User: The target is a CysO-cysteine peptidase from Pseudomonadota: MLTLPTDVVDTIVRHAHDAHPLECCGIIAGTADGSPPSRVVPMRNAAQSQTFFQFDAAEQLRVWRDLDARDEAPVVIYHSHTASAARPSRTDIAYAAAHPDAYHLIIATDPRFEPTLRCYLIVNGIATETPLKIGA

The starting binder is a nanobody: QVQLQESGGGLVQPGGSLRLSCAASGFIDSILLLRWYRQAPGEEREFVAFIDFATDKTNYADSVKGRFTISRDNGKNTLYLQMNSLKPEDTAVYFCVAYSRDVKVSWGQGTQVTVSS

Modelled complex:
Amino acid sequence: MLTLPTDVVDTIVRHAHDAHPLECCGIIAGTADGSPPSRVVPMRNAAQSQTFFQFDAAEQLRVWRDLDARDEAPVVIYHSHTASAARPSRTDIAYAAAHPDAYHLIIATDPRFEPTLRCYLIVNGIATETPLKIGA
Amino acid sequence: QVQLQESGGGLVQPGGSLRLSCAASGFIDSILLLRWYRQAPGEEREFVAFIDFATDKTNYADSVKGRFTISRDNGKNTLYLQMNSLKPEDTAVYFCVAYSRDVKVSWGQGTQVTVSS
Repeated sequence: MLTLPTDVVDTIVRHAHDAHPLECCGIIAGTADGSPPSRVVPMRNAAQSQTFFQFDAAEQLRVWRDLDARDEAPVVIYHSHTASAARPSRTDIAYAAAHPDAYHLIIATDPRFEPTLRCYLIVNGIATETPLKIGA
Repeated sequence: QVQLQESGGGLVQPGGSLRLSCAASGFIDSILLLRWYRQAPGEEREFVAFIDFATDKTNYADSVKGRFTISRDNGKNTLYLQMNSLKPEDTAVYFCVAYSRDVKVSWGQGTQVTVSS
């Protein structure tokens, strides 16, 4: 369902491990032409938390403005979990309500948990895991 | 799949040094990063050190900063951990851990480090 280029996966996984033990977050921008989304925009976790993420409001405004100027959308919203599986928490689901069309990608940096990268659609408070293909 | 083999552990006196090695084999082109973890008896696994293979940026747990150095062998799939000024609290099984693009984590078998007088 979601396909990501290898360099995108490398970038977001590095971002997550660089931030550990704090949660990282960001987006992957894509165009309307149906290509796999390929432009990673790392964003500051305004919560500065090991268990929770939140975009900085001023940065989010700037990034969304830039997306509009480029005719792009935030196709993927990603964040990391540092001590739990790559499964959205209730807080993650509540936060995702503003972005029902985006894929929600979670990176687990704690080596106890596999898969280390999982993808969800979150609609009306229900998270449904979707297939993730890496490469191509 | 990725296979990891640690070596270099042993018994050492406080203040001593050891160098651990982690050799990776199998689908090594899928490896994004390698990390060192350790586990003391009765405790949870604890992050020790990591090196980013793309940038050579390093990161260390506060408890080992200034005493431990992580490095890797260019052109070979070997990760090293140089441990200096060892303390009894460094006594643990040390594990190499690989994160791969196929969303898997591979653990080595571990190598025992014992610091006692």

Where do they meet?

Reply: The site spans a target helix carrying Asp10, Val13, Arg14, His17 and Asp18, and the stretch from Thr109 to Leu117. The nanobody's CDR1 and CDR2 mainly face the helix, while CDR3 reaches both parts. Numbering is sequential along each chain, without an antibody scheme. Every structure and binding outcome here comes from computation, not experiment.

User: The first candidate changes the binder by V97S. What happens?

Reply: It is predicted to diminish binding sharply. Val97, at the base of CDR3, only grazes target Pro111, yet with serine the complex cannot be placed reliably. So slight a contact hardly explains that, though valine may support the strand leading into the loop. The starting design remains the current lead.

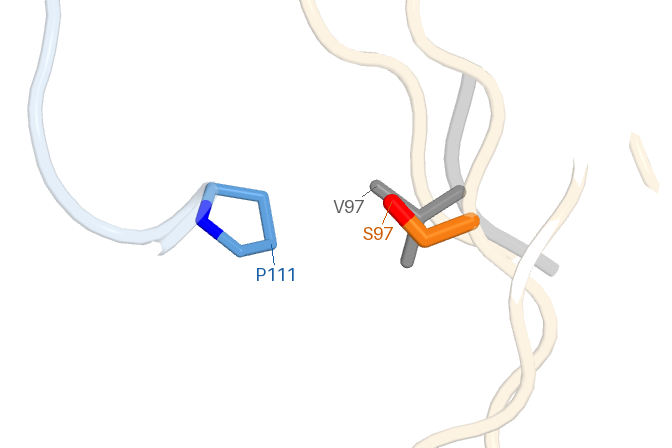
V97S near target Pro111, with the old side chain gray, the new one orange and target residues blue. These views use one predicted model apiece and draw its polar contacts as dashes; a bond that most other predictions lack is treated as absent in the text.

User: What about V103I with K104D?

Reply: This CDR3 pair is predicted to diminish binding. Val103 rests against target Pro115 and Leu117 and shares a backbone hydrogen bond with Thr116, while Lys104 brushes Glu114 and Thr116. The candidate's pose is uncertain. Isoleucine might crowd the loop, or aspartate might repel Glu114.

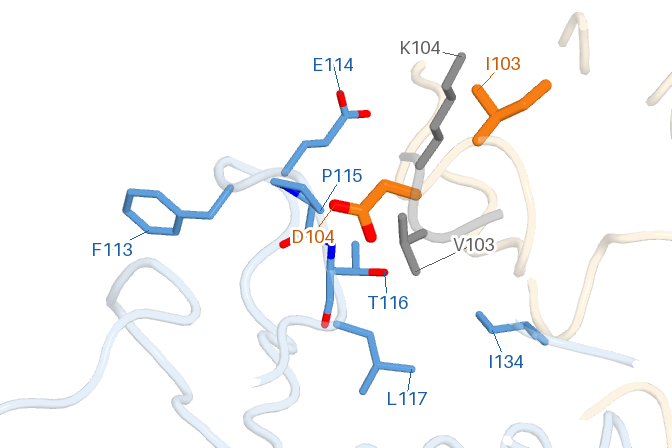
V103I and K104D laid onto the earlier pose, beside target residues Phe113 to Leu117.

User: And R35H with Y99K?

Reply: Together they are predicted to diminish binding. Arg35 in CDR1 and Tyr99 in CDR3 both touch target His17 and hydrogen-bond to the Thr109 backbone, and Tyr99 also lies against Pro111 and Thr116. No dependable pose emerges. Histidine lacks arginine's reach and lysine lacks a ring, so either could undo this bridge between helix and loop.

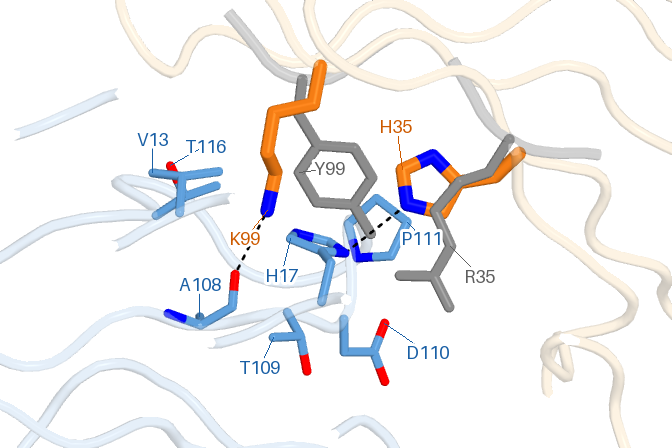
R35H and Y99K among target Val13, His17, Thr109, Pro111 and Thr116.

User: How does F50N with R101N fare?

Reply: It is predicted to diminish binding greatly. Phe50 in CDR2 leans on target His17, while Arg101 in CDR3 touches Thr6 and forms a salt bridge with Asp10. The asparagines offer neither ring nor charge, which may be why the placement becomes uncertain.

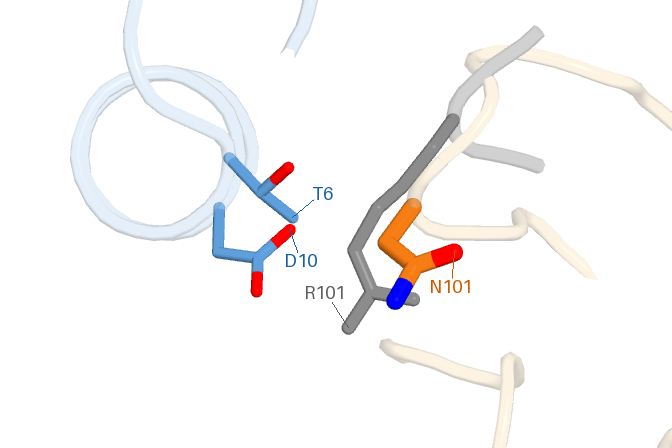
R101N beside target Thr6 and Asp10.

User: What does Y99K do alongside S100F?

Reply: That combination is predicted to diminish binding severely. It again removes the tyrosine between target His17 and Pro111, and puts a bulky ring at CDR3 position 100, where serine has no steady target contact. The pose is unreliable. Tyr99's loss is a plausible cause, but it never occurs alone.

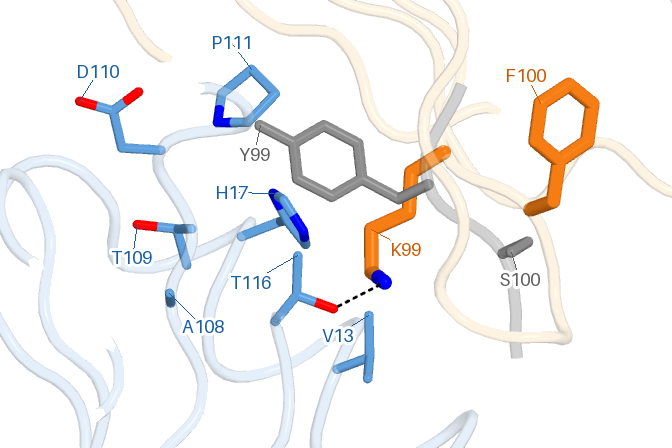
Y99K and S100F near target His17, Thr109, Pro111 and Thr116.

User: What about R101Y with V103A?

Reply: These changes are predicted to boost binding. Tyr101 replaces the salt bridge to target Asp10 with a hydrogen bond and lies across Thr6, Val9 and Asp10. Ala103 gives up Leu117 but keeps Pro115 and the Thr116 backbone bond. Binder Leu32 loses Asp10 and gains a backbone hydrogen bond to Arg14. Broader coverage of the helix may help, though the two effects cannot be separated. This becomes the current lead.

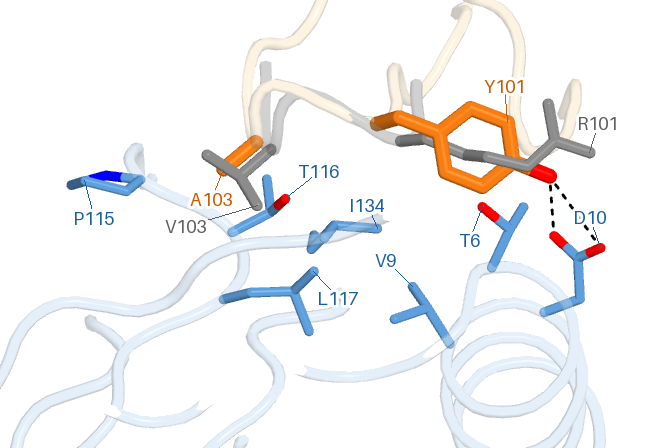
R101Y and V103A with target Thr6, Val9, Asp10, Pro115, Thr116 and Leu117.

User: And I28T on that background?

Reply: It is predicted to boost binding. Neither residue at this CDR1 position steadily touches the target, although binder Ala54 regains contact with target Arg14. The effect is presumably indirect, and the contacts leave it largely unexplained. Thr28 joins the current lead.

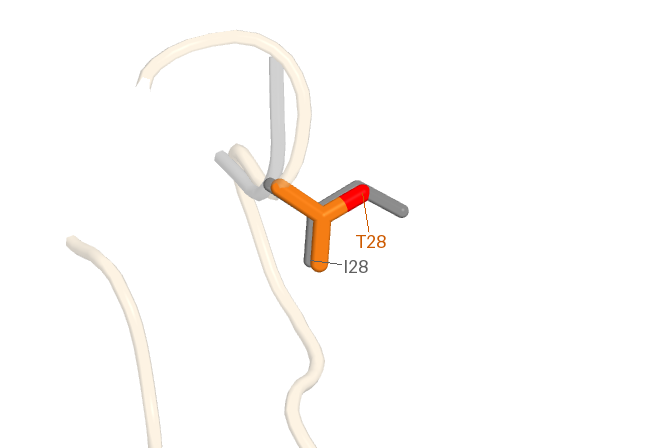
I28T, with no target residue close enough to be drawn.

User: What happens with T55D?

Reply: This change is predicted to diminish binding substantially. CDR2 position 55 has no steady target contact before or after, but neighboring Ala54 loses target Arg14. Another negative charge near binder Asp52 might unsettle the loop.

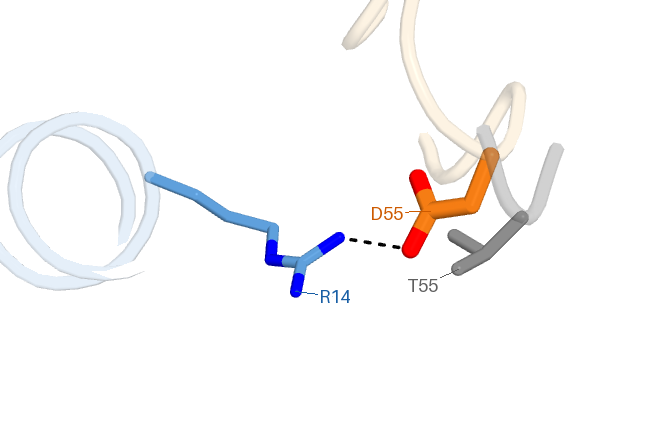
T55D near target Arg14, with the old binder laid onto the new pose.

User: How about L33F with N59D?

Reply: The pair is predicted to diminish binding markedly. Phe33 in CDR1 still touches target His17, but Asp59 in CDR2 loses asparagine's hydrogen bonds to the His17 and His20 backbone. The pose shifts: binder Leu32 leaves Val13, and Arg35 and Phe50 no longer press against His17, despite new contacts at Leu117 and Glu114. The larger ring may displace the helix, or aspartate's inability to donate hydrogen bonds may loosen it.

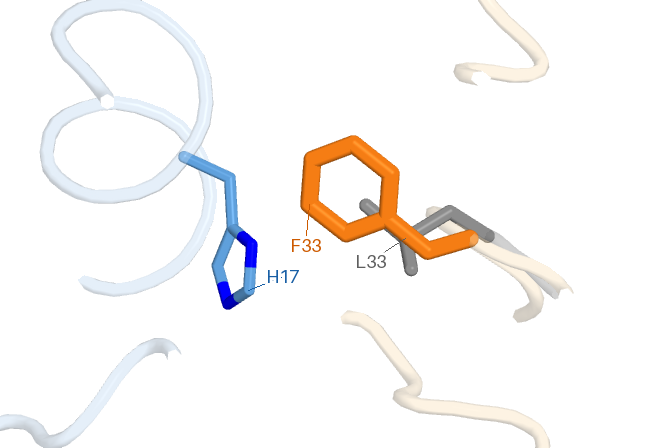
L33F beside target His17, with the old binder laid onto the new pose.

User: And L32I with S100L?

Reply: This candidate is predicted to boost binding strongly. Ile32 in CDR1 keeps leucine's contact with target Val13, and Leu100, like serine, makes no steady target contact. Around them, binder Leu33 gains Val13 and Arg14, and Tyr101 settles against Val9 again. The pair may seat the loops more snugly on the helix, but neither change can be credited alone. Both enter the current lead.

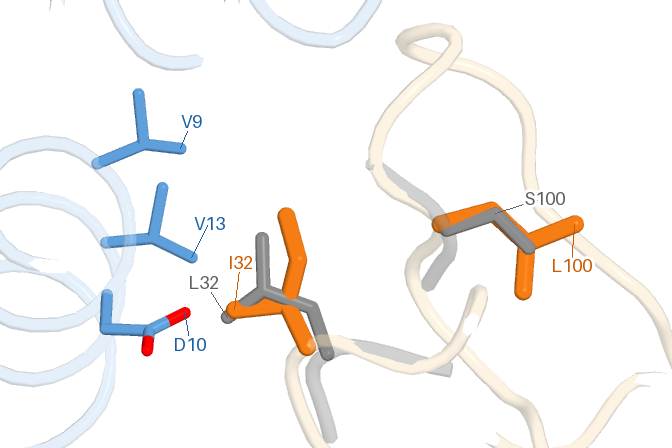
L32I and S100L near target Val9, Asp10 and Val13.

User: What does R35S with F50H do?

Reply: It is predicted to diminish binding heavily. In the current lead, Arg35 hydrogen-bonds to target His17, His20 and the Thr109 backbone, while Phe50 covers His17 and Asp18. The candidate has no trustworthy pose. Serine is probably too short for that network, and histidine offers a smaller, more polar face than phenylalanine.

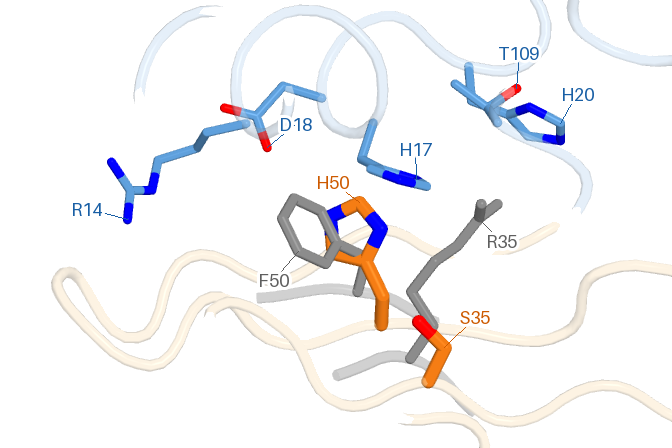
R35S and F50H with target Arg14, His17, Asp18, His20 and Thr109.

User: What about Y99F with Y101L?

Reply: These changes are predicted to diminish binding considerably. Phe99 retains tyrosine's packing but cannot hydrogen-bond to the target's Thr109 backbone. Leu101 keeps Thr6 and Val9 but loses Asp10. Binder Asn59 also loses its His17 bond, and Lys104 leaves Glu114. This suggests that at least one tyrosine supplies something nonpolar contact cannot replace.

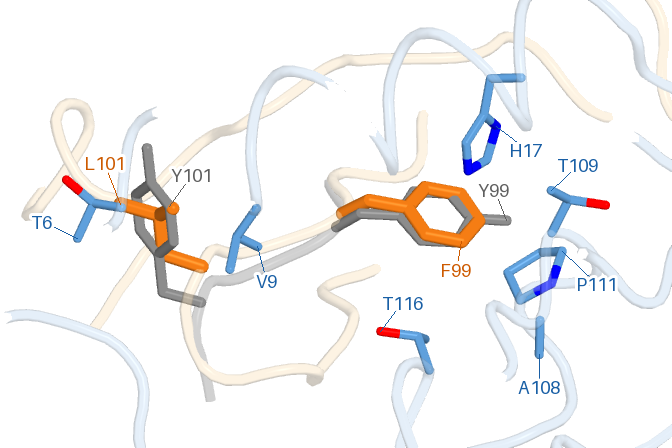
Y99F and Y101L among target Thr6, Val9, His17, Thr109, Pro111 and Thr116.

User: How does A54P with Y101R fare?

Reply: It is predicted to diminish binding sharply. Pro54 still touches target Arg14, and Arg101 restores the Asp10 salt bridge but abandons Val9. Binder Lys57 also gains a salt bridge to Asp18, yet these charge pairs do not compensate. Lost ring contact or proline's constraint on CDR2 could be responsible.

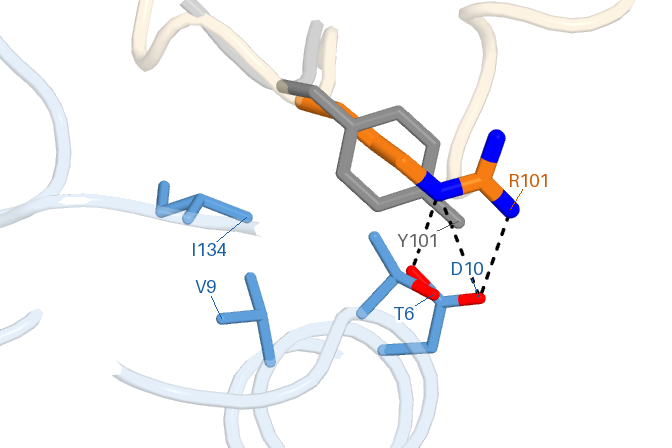
Y101R beside target Thr6, Val9, Asp10 and Ile134.

User: And Y101N alone?

Reply: On its own, it is predicted to diminish binding. Asn101 only skims target Thr6, Asp10 and Ile134, losing the Val9 contact and the Asp10 hydrogen bond, and binder Lys104 leaves Glu114. This isolates tyrosine's advantage over asparagine, probably a matter of reach and surface.

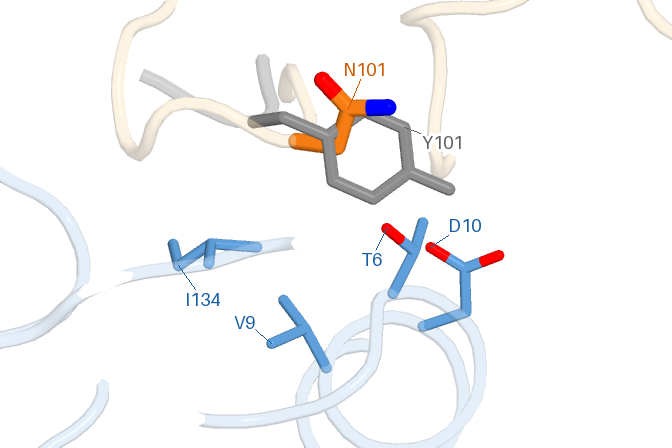
Y101N with target Thr6, Val9, Asp10 and Ile134.

User: What happens with K57R and Y101R?

Reply: Together they are predicted to diminish binding. Arg57 in CDR2 adds a salt bridge to target Asp18, which lysine merely touches, and Arg101 pairs with Asp10. However, the Val9 contact disappears, as does binder Arg35's hydrogen bond to His20. Exposed salt bridges compete with water and may not repay those losses.

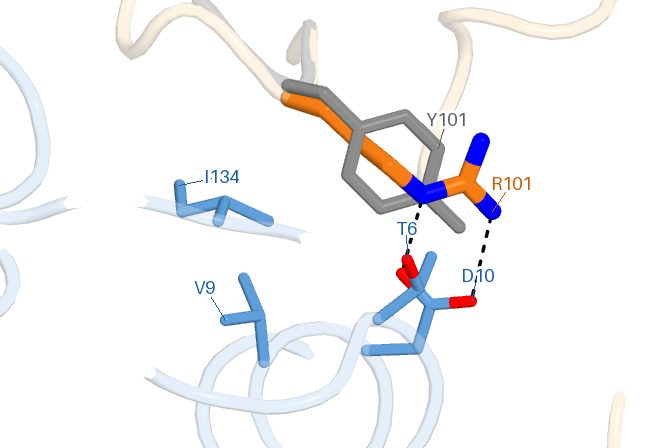
Y101R near target Thr6, Val9, Asp10 and Ile134.

User: How about N59H with V105N?

Reply: This pair is predicted to diminish binding greatly. Asn59 hydrogen-bonds to the target backbone at His17, Asp18 and His20, whereas His59 keeps only the His20 bond while touching Asp18. In CDR3, Asn105 adds a bond to the Pro111 backbone but loses valine's packing against Glu114. Binder Arg35 also lets go of His20. A frayed network at the helix end or lost nonpolar contact could account for the drop.

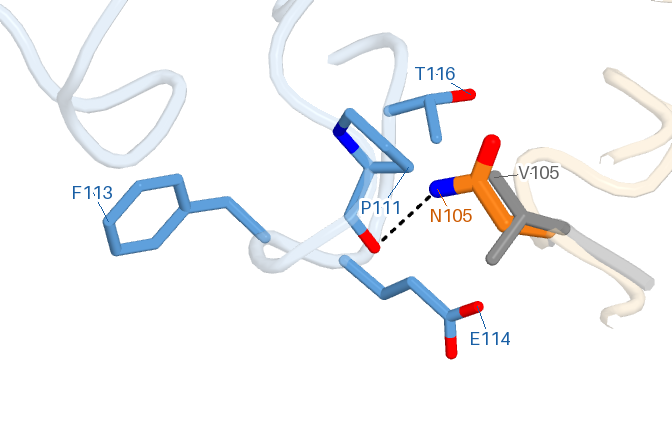
V105N beside target Pro111, Phe113, Glu114 and Thr116.

User: And F50W with Y101F?

Reply: They are predicted to diminish binding severely, and the pose is uncertain. Tryptophan may be too large for Phe50's place against target His17 and Asp18, while Phe101 lacks the hydroxyl that bonds to Asp10. Either could be the cause.

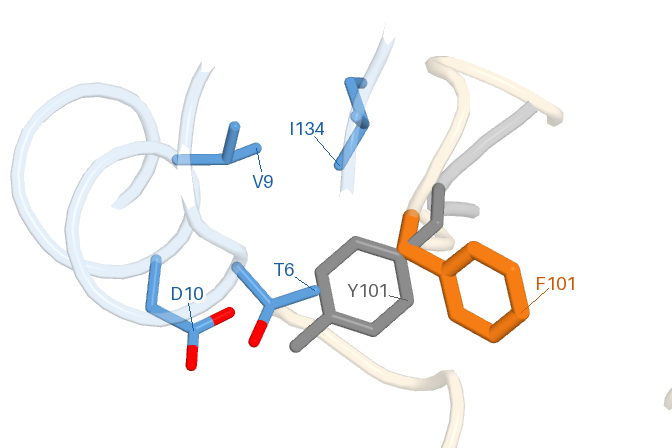
Y101F laid onto the earlier pose, near target Thr6, Val9, Asp10 and Ile134.

User: Which design is best overall?

Reply: The one carrying I28T, L32I, S100L, R101Y and V103A is predicted to bind far better than the start, with a confidently modelled interface.

Its sequence is: QVQLQESGGGLVQPGGSLRLSCAASGFTDSIILLRWYRQAPGEEREFVAFIDFATDKTNYADSVKGRFTISRDNGKNTLYLQMNSLKPEDTAVYFCVAYLYDAKVSWGQGTQVTVSS

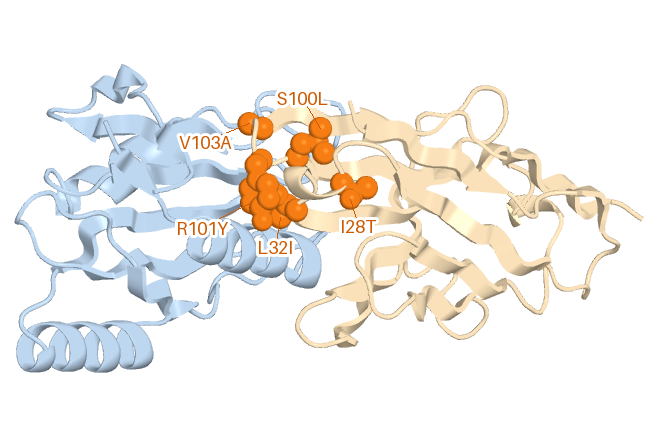
The final complex, with the target pale blue, the binder pale orange and side chains that differ from the start as orange spheres.

User: What does this target want from a binder?

Reply: The predictions favor surrounding target His17 with an aliphatic Leu33, a long hydrogen-bonding Arg35 and aromatic Phe50 and Tyr99, with Arg35 and Tyr99 also bonding to the Thr109 backbone. They favor Asn59's amide at the helix end and Tyr101, whose ring covers Thr6 and Val9 while its hydroxyl reaches Asp10.

Nonpolar Ile32 suits target Val13, and compact Ala103 and Val105 fit along Pro111 to Thr116, making backbone hydrogen bonds. Thr28, Val97 and Leu100 are worth keeping despite little direct contact.

The predictions argue against serine at binder position 97, aspartate at 55, stripping the tyrosine hydroxyls, resizing side chains around His17, or trading Tyr101 for a salt bridge. Most of these preferences come from paired changes, so individual contributions remain uncertain.